# Replacements in a minibinder against ketosteroid isomerase

A phenylalanine offers its ring from a strand of ketosteroid isomerase, an enzyme from Actinomycetes and the target here. Around it, neighbouring strands mix hydrophobic and charged side chains. The structures and binding outcomes that follow are all computed, and none comes from an experiment.

Target sequence: MIDFDPLASIQRFYDAENEFVRAEPSDRDISVMLKELDPDVVVHVPDSLPHGGTWRGHEGFEKLFDVVTERWQEFEVVYNDAKWHQIDDRRVLTEGRLRAVLRVNGLHVDMPVVSIFTFTSRGLSHLDHFYKDTAAIVFPAT

Starting binder: SSNYSRLEQLEGGLRILQELAKEAKESGEPSPAGFSAADFEAAIESVEMLIAEQERAEREAAQ

The predicted pose of the binder on its target:
């Protein structure tokens, strides 16, 4: 059996995400993030957010990050001080923080986010994000 | 360990959140990551809502 380390996988995933969103559009390479993802991955983002929805598979994940880079000028999940809670050998809950800037109005976001990671032998298979204050992100009356 | 159903994915997270909310409430201090008891309670409410929605969907699919 190959020893699998969910925390190391999460760290590589978020390092790759940060590198991706910081890169110029022509230099972006989603494949580094995809390496951590089960081909049948499902990512749930609250529908009220600019990048909200249920994003399925590697193709869905690519579309998710097209939307992320379109709607957000900056988008980083910060894990320097994050607390990680292993539920079992394949499930992790994280206390993280979103630091981001909305492109449309320059709104700075800095809020707690809880995330539930579920892994298979092929990588991250499910990701649920629960942001503390989605109302601070949602545009009034739009 | 086996593959997790959607409910199992959510329930595992819920149990940890409930413990974290209790710890933050008892200490009166935010977690090291800056989460207050209220922050954990908001996440609990969201997870509970998704669990209820999933349970309803599974009942409807079984009809």

The binder has 63 residues, and every replacement is made in it. Residues with higher numbers belong to the target, as does H44. Initially, the binder's first helix lies across H85, I87, L93 and V114, the following loop covers E95 and P112, and the second helix meets that phenylalanine, F130. Each round modifies the incumbent, the best design so far.

## S2N and Y4M

What do S2N and Y4M do in the opening loop? They are predicted to impair binding, so the starting design stays. Position 2 loses its backbone hydrogen bond to R90. Y4 hydrogen-bonds to D88 and rests against R90, R91 and T118, whereas methionine, lacking the ring and hydroxyl, keeps only R91.

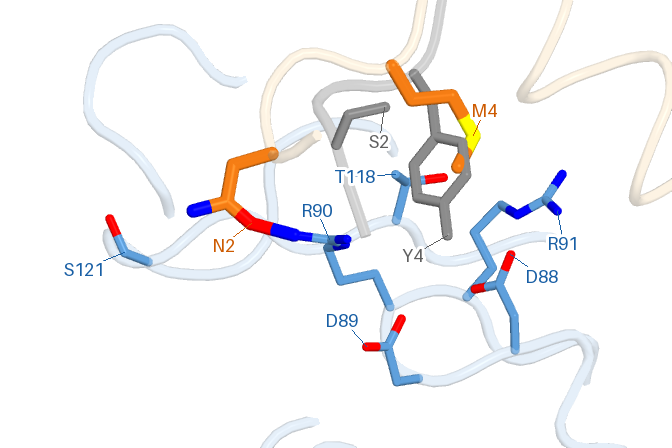
Y4M and S2N near D88, R90, R91 and T118, with old side chains gray, new ones orange and target residues blue. Each close-up shows one of several predicted models, with close polar atoms joined by dashes; the description keeps to bonds found in a majority of the models.

## Y4E, Q9V and F35L

How does the design fare with Y4E, Q9V and F35L? It ranks far lower and is dropped. No reliable pose emerges, so explanations are inferences: glutamate brings negative charge toward D88, valine cannot make Q9's hydrogen bond to H126, and leucine offers less surface to P112, V113 and V114.

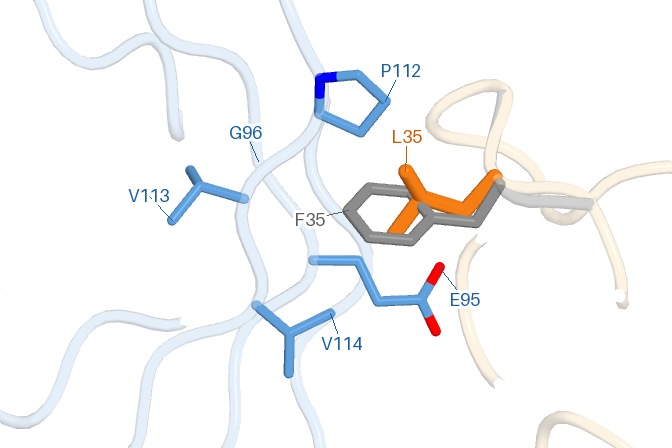
F35L beside E95, P112, V113 and V114.

## S2N, F35L and A43M

And if S2N and F35L come with A43M? The modelled interaction gets stronger, and all three enter the incumbent. N2 lets go of R90, and L35 retains just P112. In the second helix, however, alanine only grazes F130, while methionine reaches V114, F130 and K132. That long, flexible side chain plausibly outweighs the losses, though it is not tested alone.

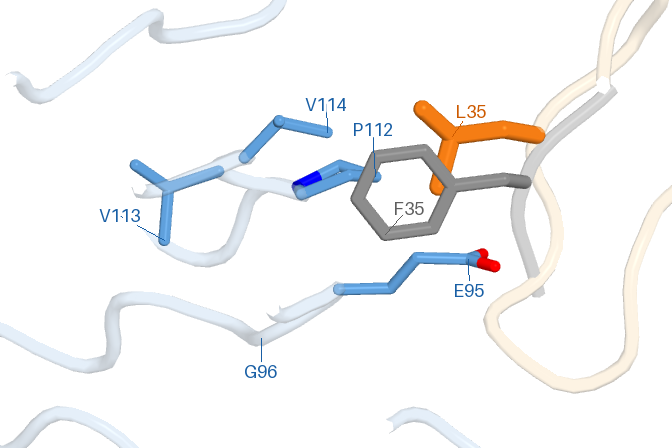
F35L with E95, G96, P112 and V114.

## L17F, L20F and L50Q

What follows from L17F, L20F and L50Q? The variant ranks much lower, without a dependable pose, and the leucines stay. L17 lies against L93 and V114, L20 against H85, and L50 against F130. Rings may crowd the first helix, and glutamine may be too polar for F130.

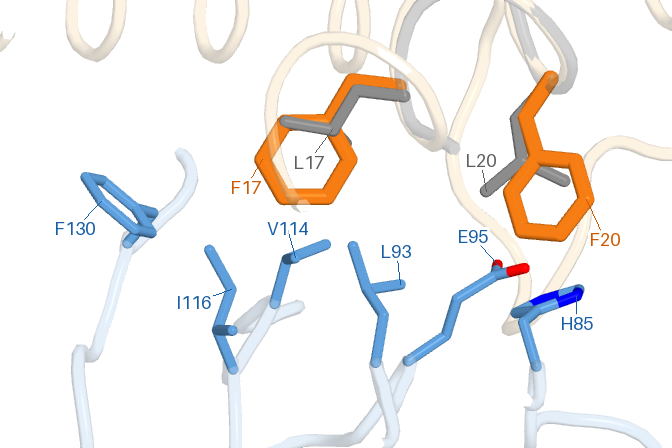
L17F and L20F, laid onto the earlier pose, near H85, L93 and V114.

## N3G and Y4E

How does the opening loop take N3G and Y4E? The pair is predicted to impair binding severely and is discarded. N3 has little contact to lose, but E4 gives up the tyrosine's hold on D88, R91 and T118. Repulsion from D88 could contribute, as could a looser backbone at glycine.

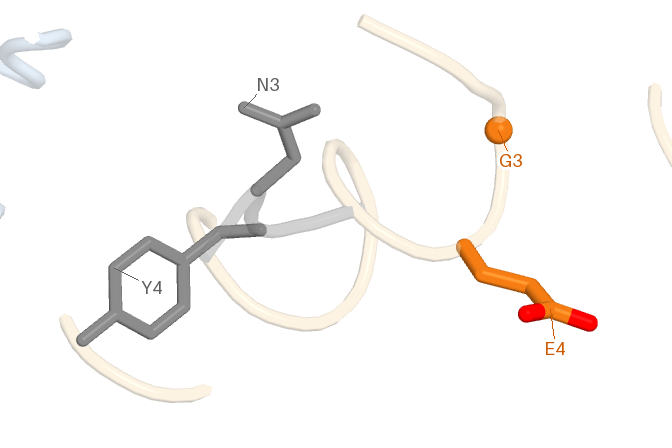
Y4E and N3G, with the old binder laid onto the new pose and no target residue close enough to draw.

## Q9T and P32E

What happens with Q9T and P32E? The design ranks higher and becomes the incumbent. Position 9, in the first helix, trades its hydrogen bond to H126 for one to R91, and also touches I116. In the middle loop, glutamate forms a salt bridge with K83, which proline only brushes. The binder's Y4 also switches its hydrogen bond from D88 to D128, so the credit is hard to divide.

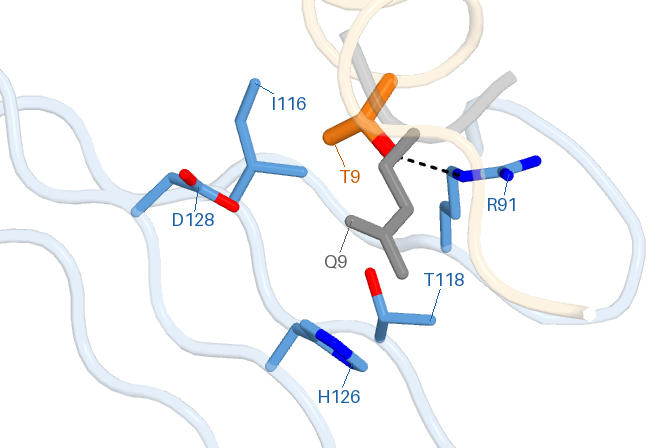
Q9T among R91, I116, T118 and H126.

## Y4M, G13A and S46G

Where do Y4M, G13A and S46G leave the design? Together they are predicted to improve binding, and all are kept. M4 leaves T118, H126 and D128 to lie against D88 and R91, with a backbone hydrogen bond to R91. A13 puts a methyl group against I116 and may steady the first helix. Position 46 stays marginal to F130. Y4M also belongs to an earlier losing pair, so its value may depend on context.

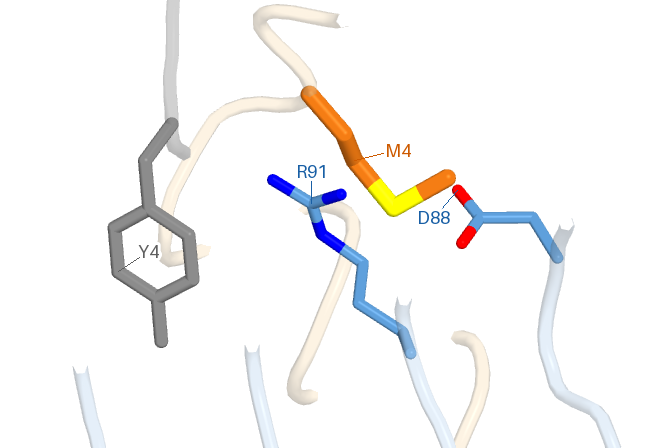
Y4M beside D88 and R91, with the old binder laid onto the new pose.

## L10V and A33L

What is the effect of L10V and A33L? The modelled interaction gets much weaker, and neither is kept. Position 10 skims I116 either way. L33 extends beyond E95 to N80 and G96, but the binder's loop loses E32's salt bridge and L35's contact with E95. The added bulk may displace its neighbours.

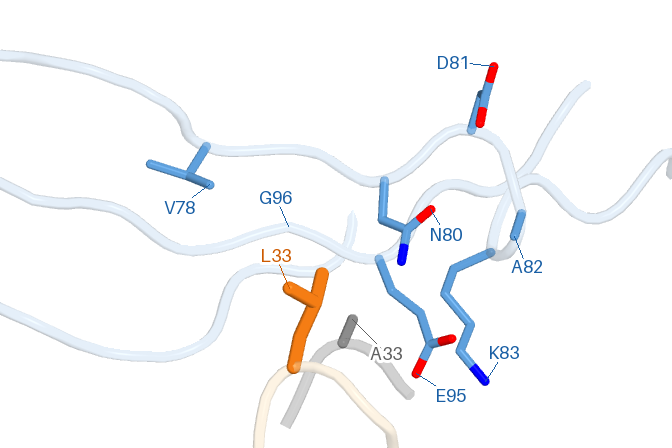
A33L near N80, K83, E95 and G96.

## S1K and V47T

How do S1K and V47T compare with the incumbent? They rank far lower and are set aside. Neither residue at position 1 holds the target. V47 rests on F130, while threonine, similar in shape but polar, hardly reaches it. Contacts from the binder's D39 to P112 and A42 to K132 also vanish, suggesting a less well seated second helix.

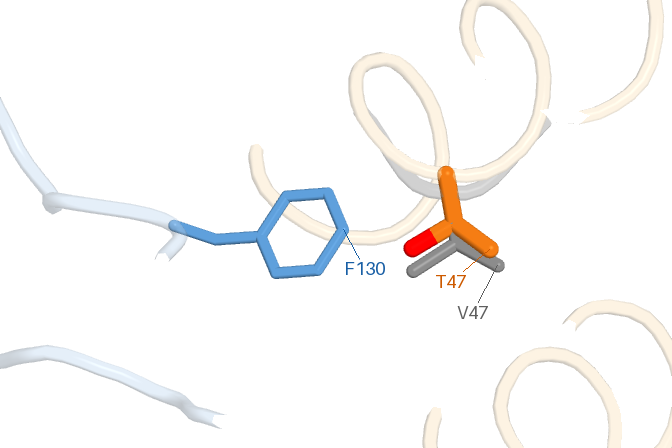
V47T next to F130.

## A13P, E32Y and L35M

What comes of A13P, E32Y and L35M? The design falls far down the ranking, with no trustworthy pose, and is rejected. Proline probably disrupts the helix where A13 meets I116. Tyrosine cannot form the salt bridge to K83, and methionine changes the fit over E95 and P112.

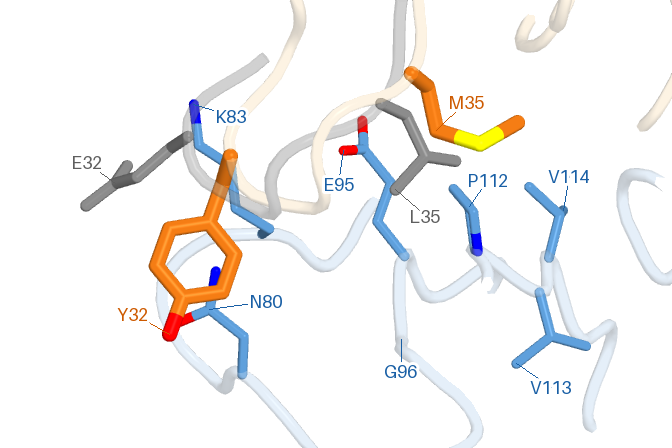
E32Y and L35M near K83, E95 and P112.

## A33H and V47K

What about A33H and V47K? These are predicted to impair binding greatly, and the incumbent stands. The pose is too uncertain to interpret, but histidine adds bulk where alanine sits against E95, and lysine puts a charge where valine meets F130.

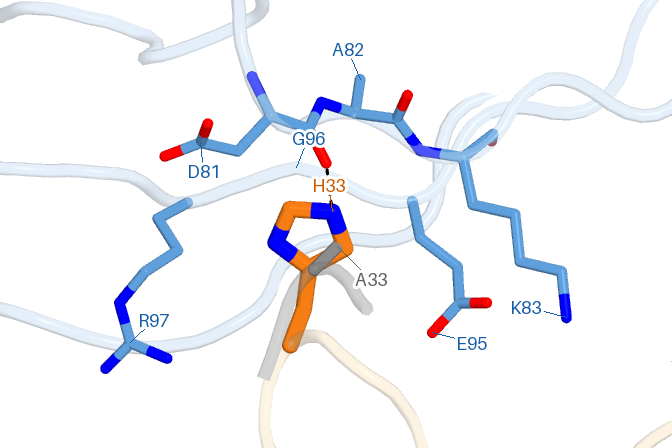
A33H near K83, E95 and R97.

## A13S and L20K

How does the first helix respond to A13S and L20K? The modelled interaction gets weaker, so both are dropped. S13 still touches I116, and K20 keeps H85 while adding a salt bridge to E95. The contacts do not explain the decline, although partly burying polar groups could be costly.

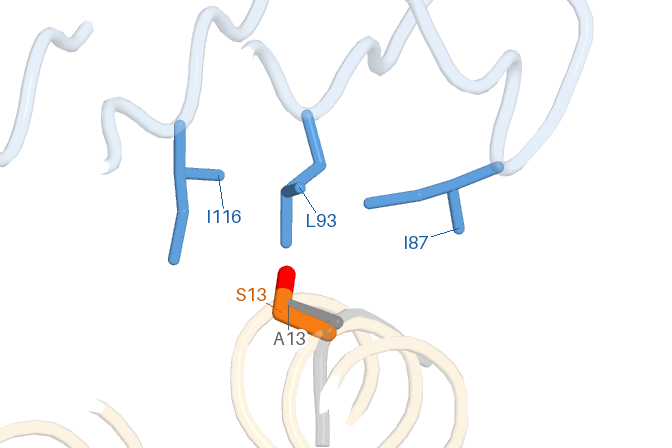
A13S with I87, L93 and I116.

## M4Y, T9Q and E32P

What if M4Y, T9Q and E32P restore three starting residues? The result ranks far below the incumbent, has no reliable pose and is discarded. It removes the residues that hydrogen-bond to R91 and pair with K83. An earlier incumbent carries all three originals, so their fit may depend on what occupies positions 13 and 46.

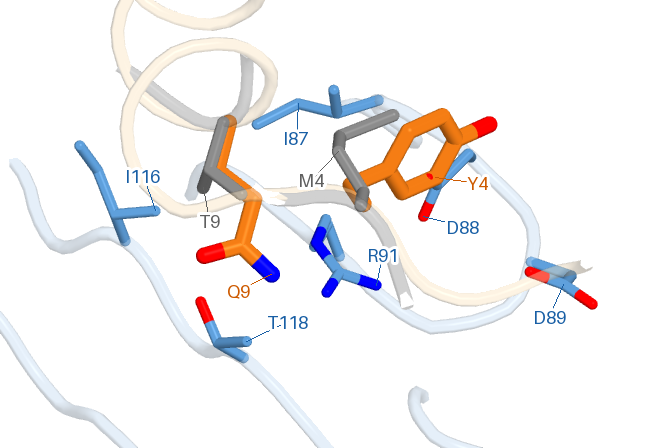
M4Y and T9Q, laid onto the earlier pose, near D88, R91 and T118.

## G12N and E23K

What do G12N and E23K bring to the first helix? The modelled interaction gets stronger, and both are carried forward. Asparagine supplies a side chain against I87, which glycine scarcely meets. The binder's M4 gains I87 too, while I16 loses it. Position 23 has no lasting target contact before or after, so any effect there is probably indirect.

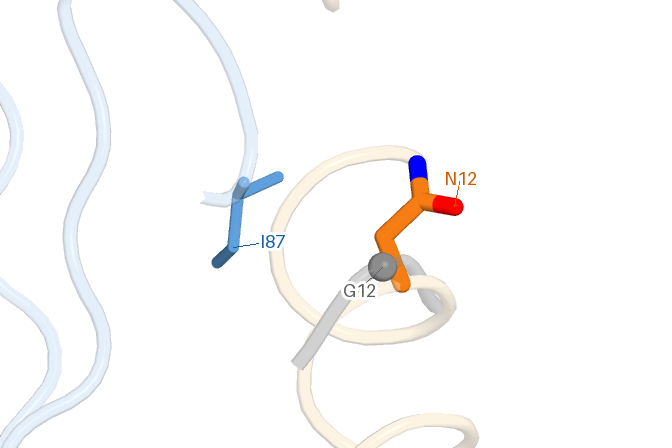
G12N beside I87.

## F40L and G46R

How does the second helix handle F40L and G46R? The variant ranks much lower and is not kept. Leucine loses the contact that F40's ring makes with E95. Arginine gains F130 but brings positive charge toward K132, which the binder's A42 stops touching. Either change could be responsible.

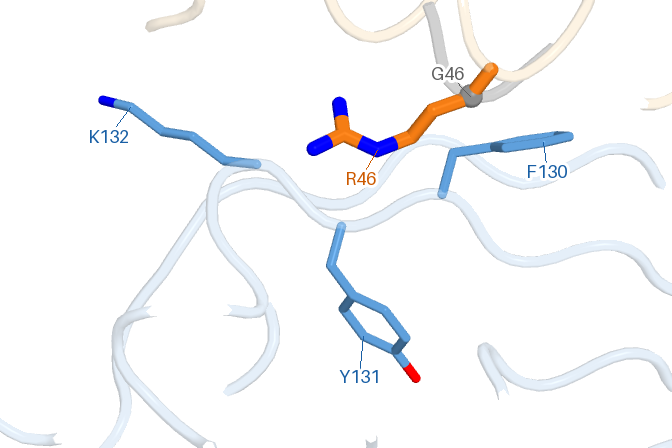
G46R near F130, Y131 and K132.

## N3A, M4R and A13E

What results from N3A, M4R and A13E? They are predicted to impair binding sharply, leaving the incumbent in place. With no dependable pose, only inference remains. N3 hardly engages R91, but arginine at position 4 would put like charges together, and glutamate at 13 would press a charge against hydrophobic I116.

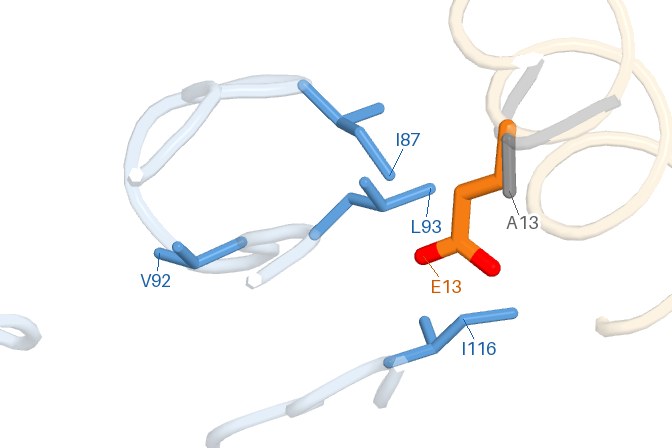
A13E, laid onto the earlier pose, near I87, L93 and I116.

## N3Q, A33Y and M43K

Where do N3Q, A33Y and M43K place the design? It ranks far lower and is dropped. Q3 stays off the target. Y33 reaches N80, G96 and R97 and adds hydrogen bonds. Lysine at 43, however, keeps V113 and V114 while losing methionine's contacts with P112, F130 and Y131. A charge probably suits that hydrophobic patch poorly, and the tyrosine may carry its own cost.

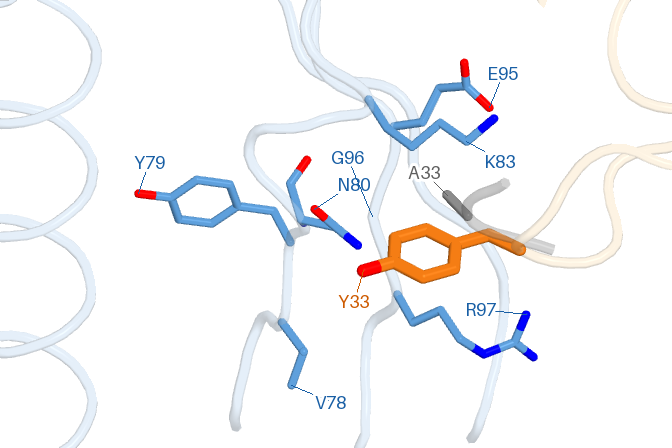
A33Y among N80, E95, G96 and R97.

## N2E and E32D

What do N2E and E32D change? The ranking is essentially unchanged, and the incumbent stays. Position 2 remains peripheral. The shorter aspartate loses the salt bridge to K83, which suggests that this bridge is dispensable here, unless E2 compensates.

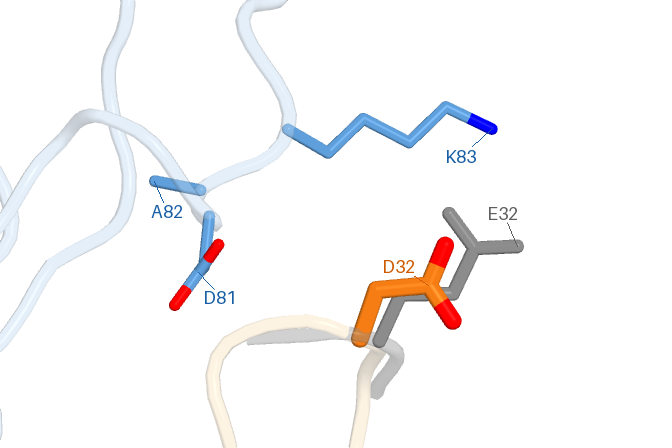
E32D near D81, A82 and K83.

## N3E and L35I

How do N3E and L35I fare? Predicted binding holds about level, so neither is adopted. Position 3 still only brushes R91, and isoleucine covers E95 and P112 as leucine does, consistent with their similar size and hydrophobicity.

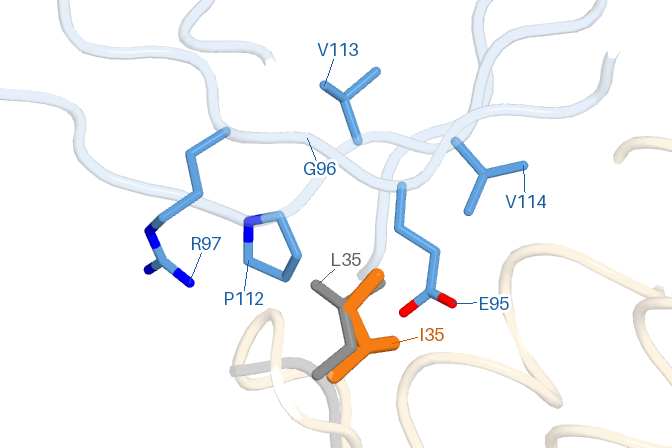
L35I beside E95 and P112.

## What the target wants

The best design carries S2N, Y4M, Q9T, G12N, G13A, E23K, P32E, F35L, A43M and S46G. It ranks far above the start, and its predicted interface is confident.

Final binder: SNNMSRLETLENALRILQELAKKAKESGEPSEAGLSAADFEAMIEGVEMLIAEQERAEREAAQ

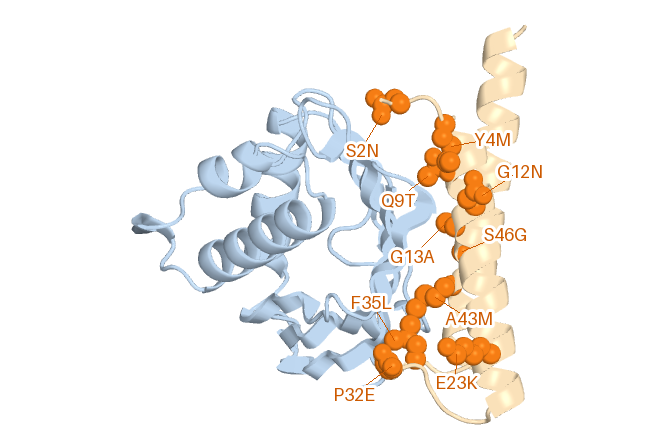
The final complex, with the target pale blue, the binder pale orange and side chains that differ from the start as orange spheres.

The predictions favor hydrophobic cover over the target's strands: M43 across P112, V113, V114, F130 and Y131; V47 and L50 on F130; L17 on L93 and V114; and I16 and L20 on H85. They favor a small alanine at 13 against I116, with N12 beside I87. Around E95, they favor alanine at 33, leucine or isoleucine at 35, and the ring of F40.

At the edges, M4 and T9 hydrogen-bond to R91, while the binder's R6, E32 and D39 pair with D128, K83 and K132. Positions 2 and 3 look tolerant.

Because replacements come in groups, the cautions are inferences. The predictions favor avoiding charge at 4, polar or charged residues at 13, 43 and 47, proline in the first helix, and extra bulk at 33, even when it adds contacts.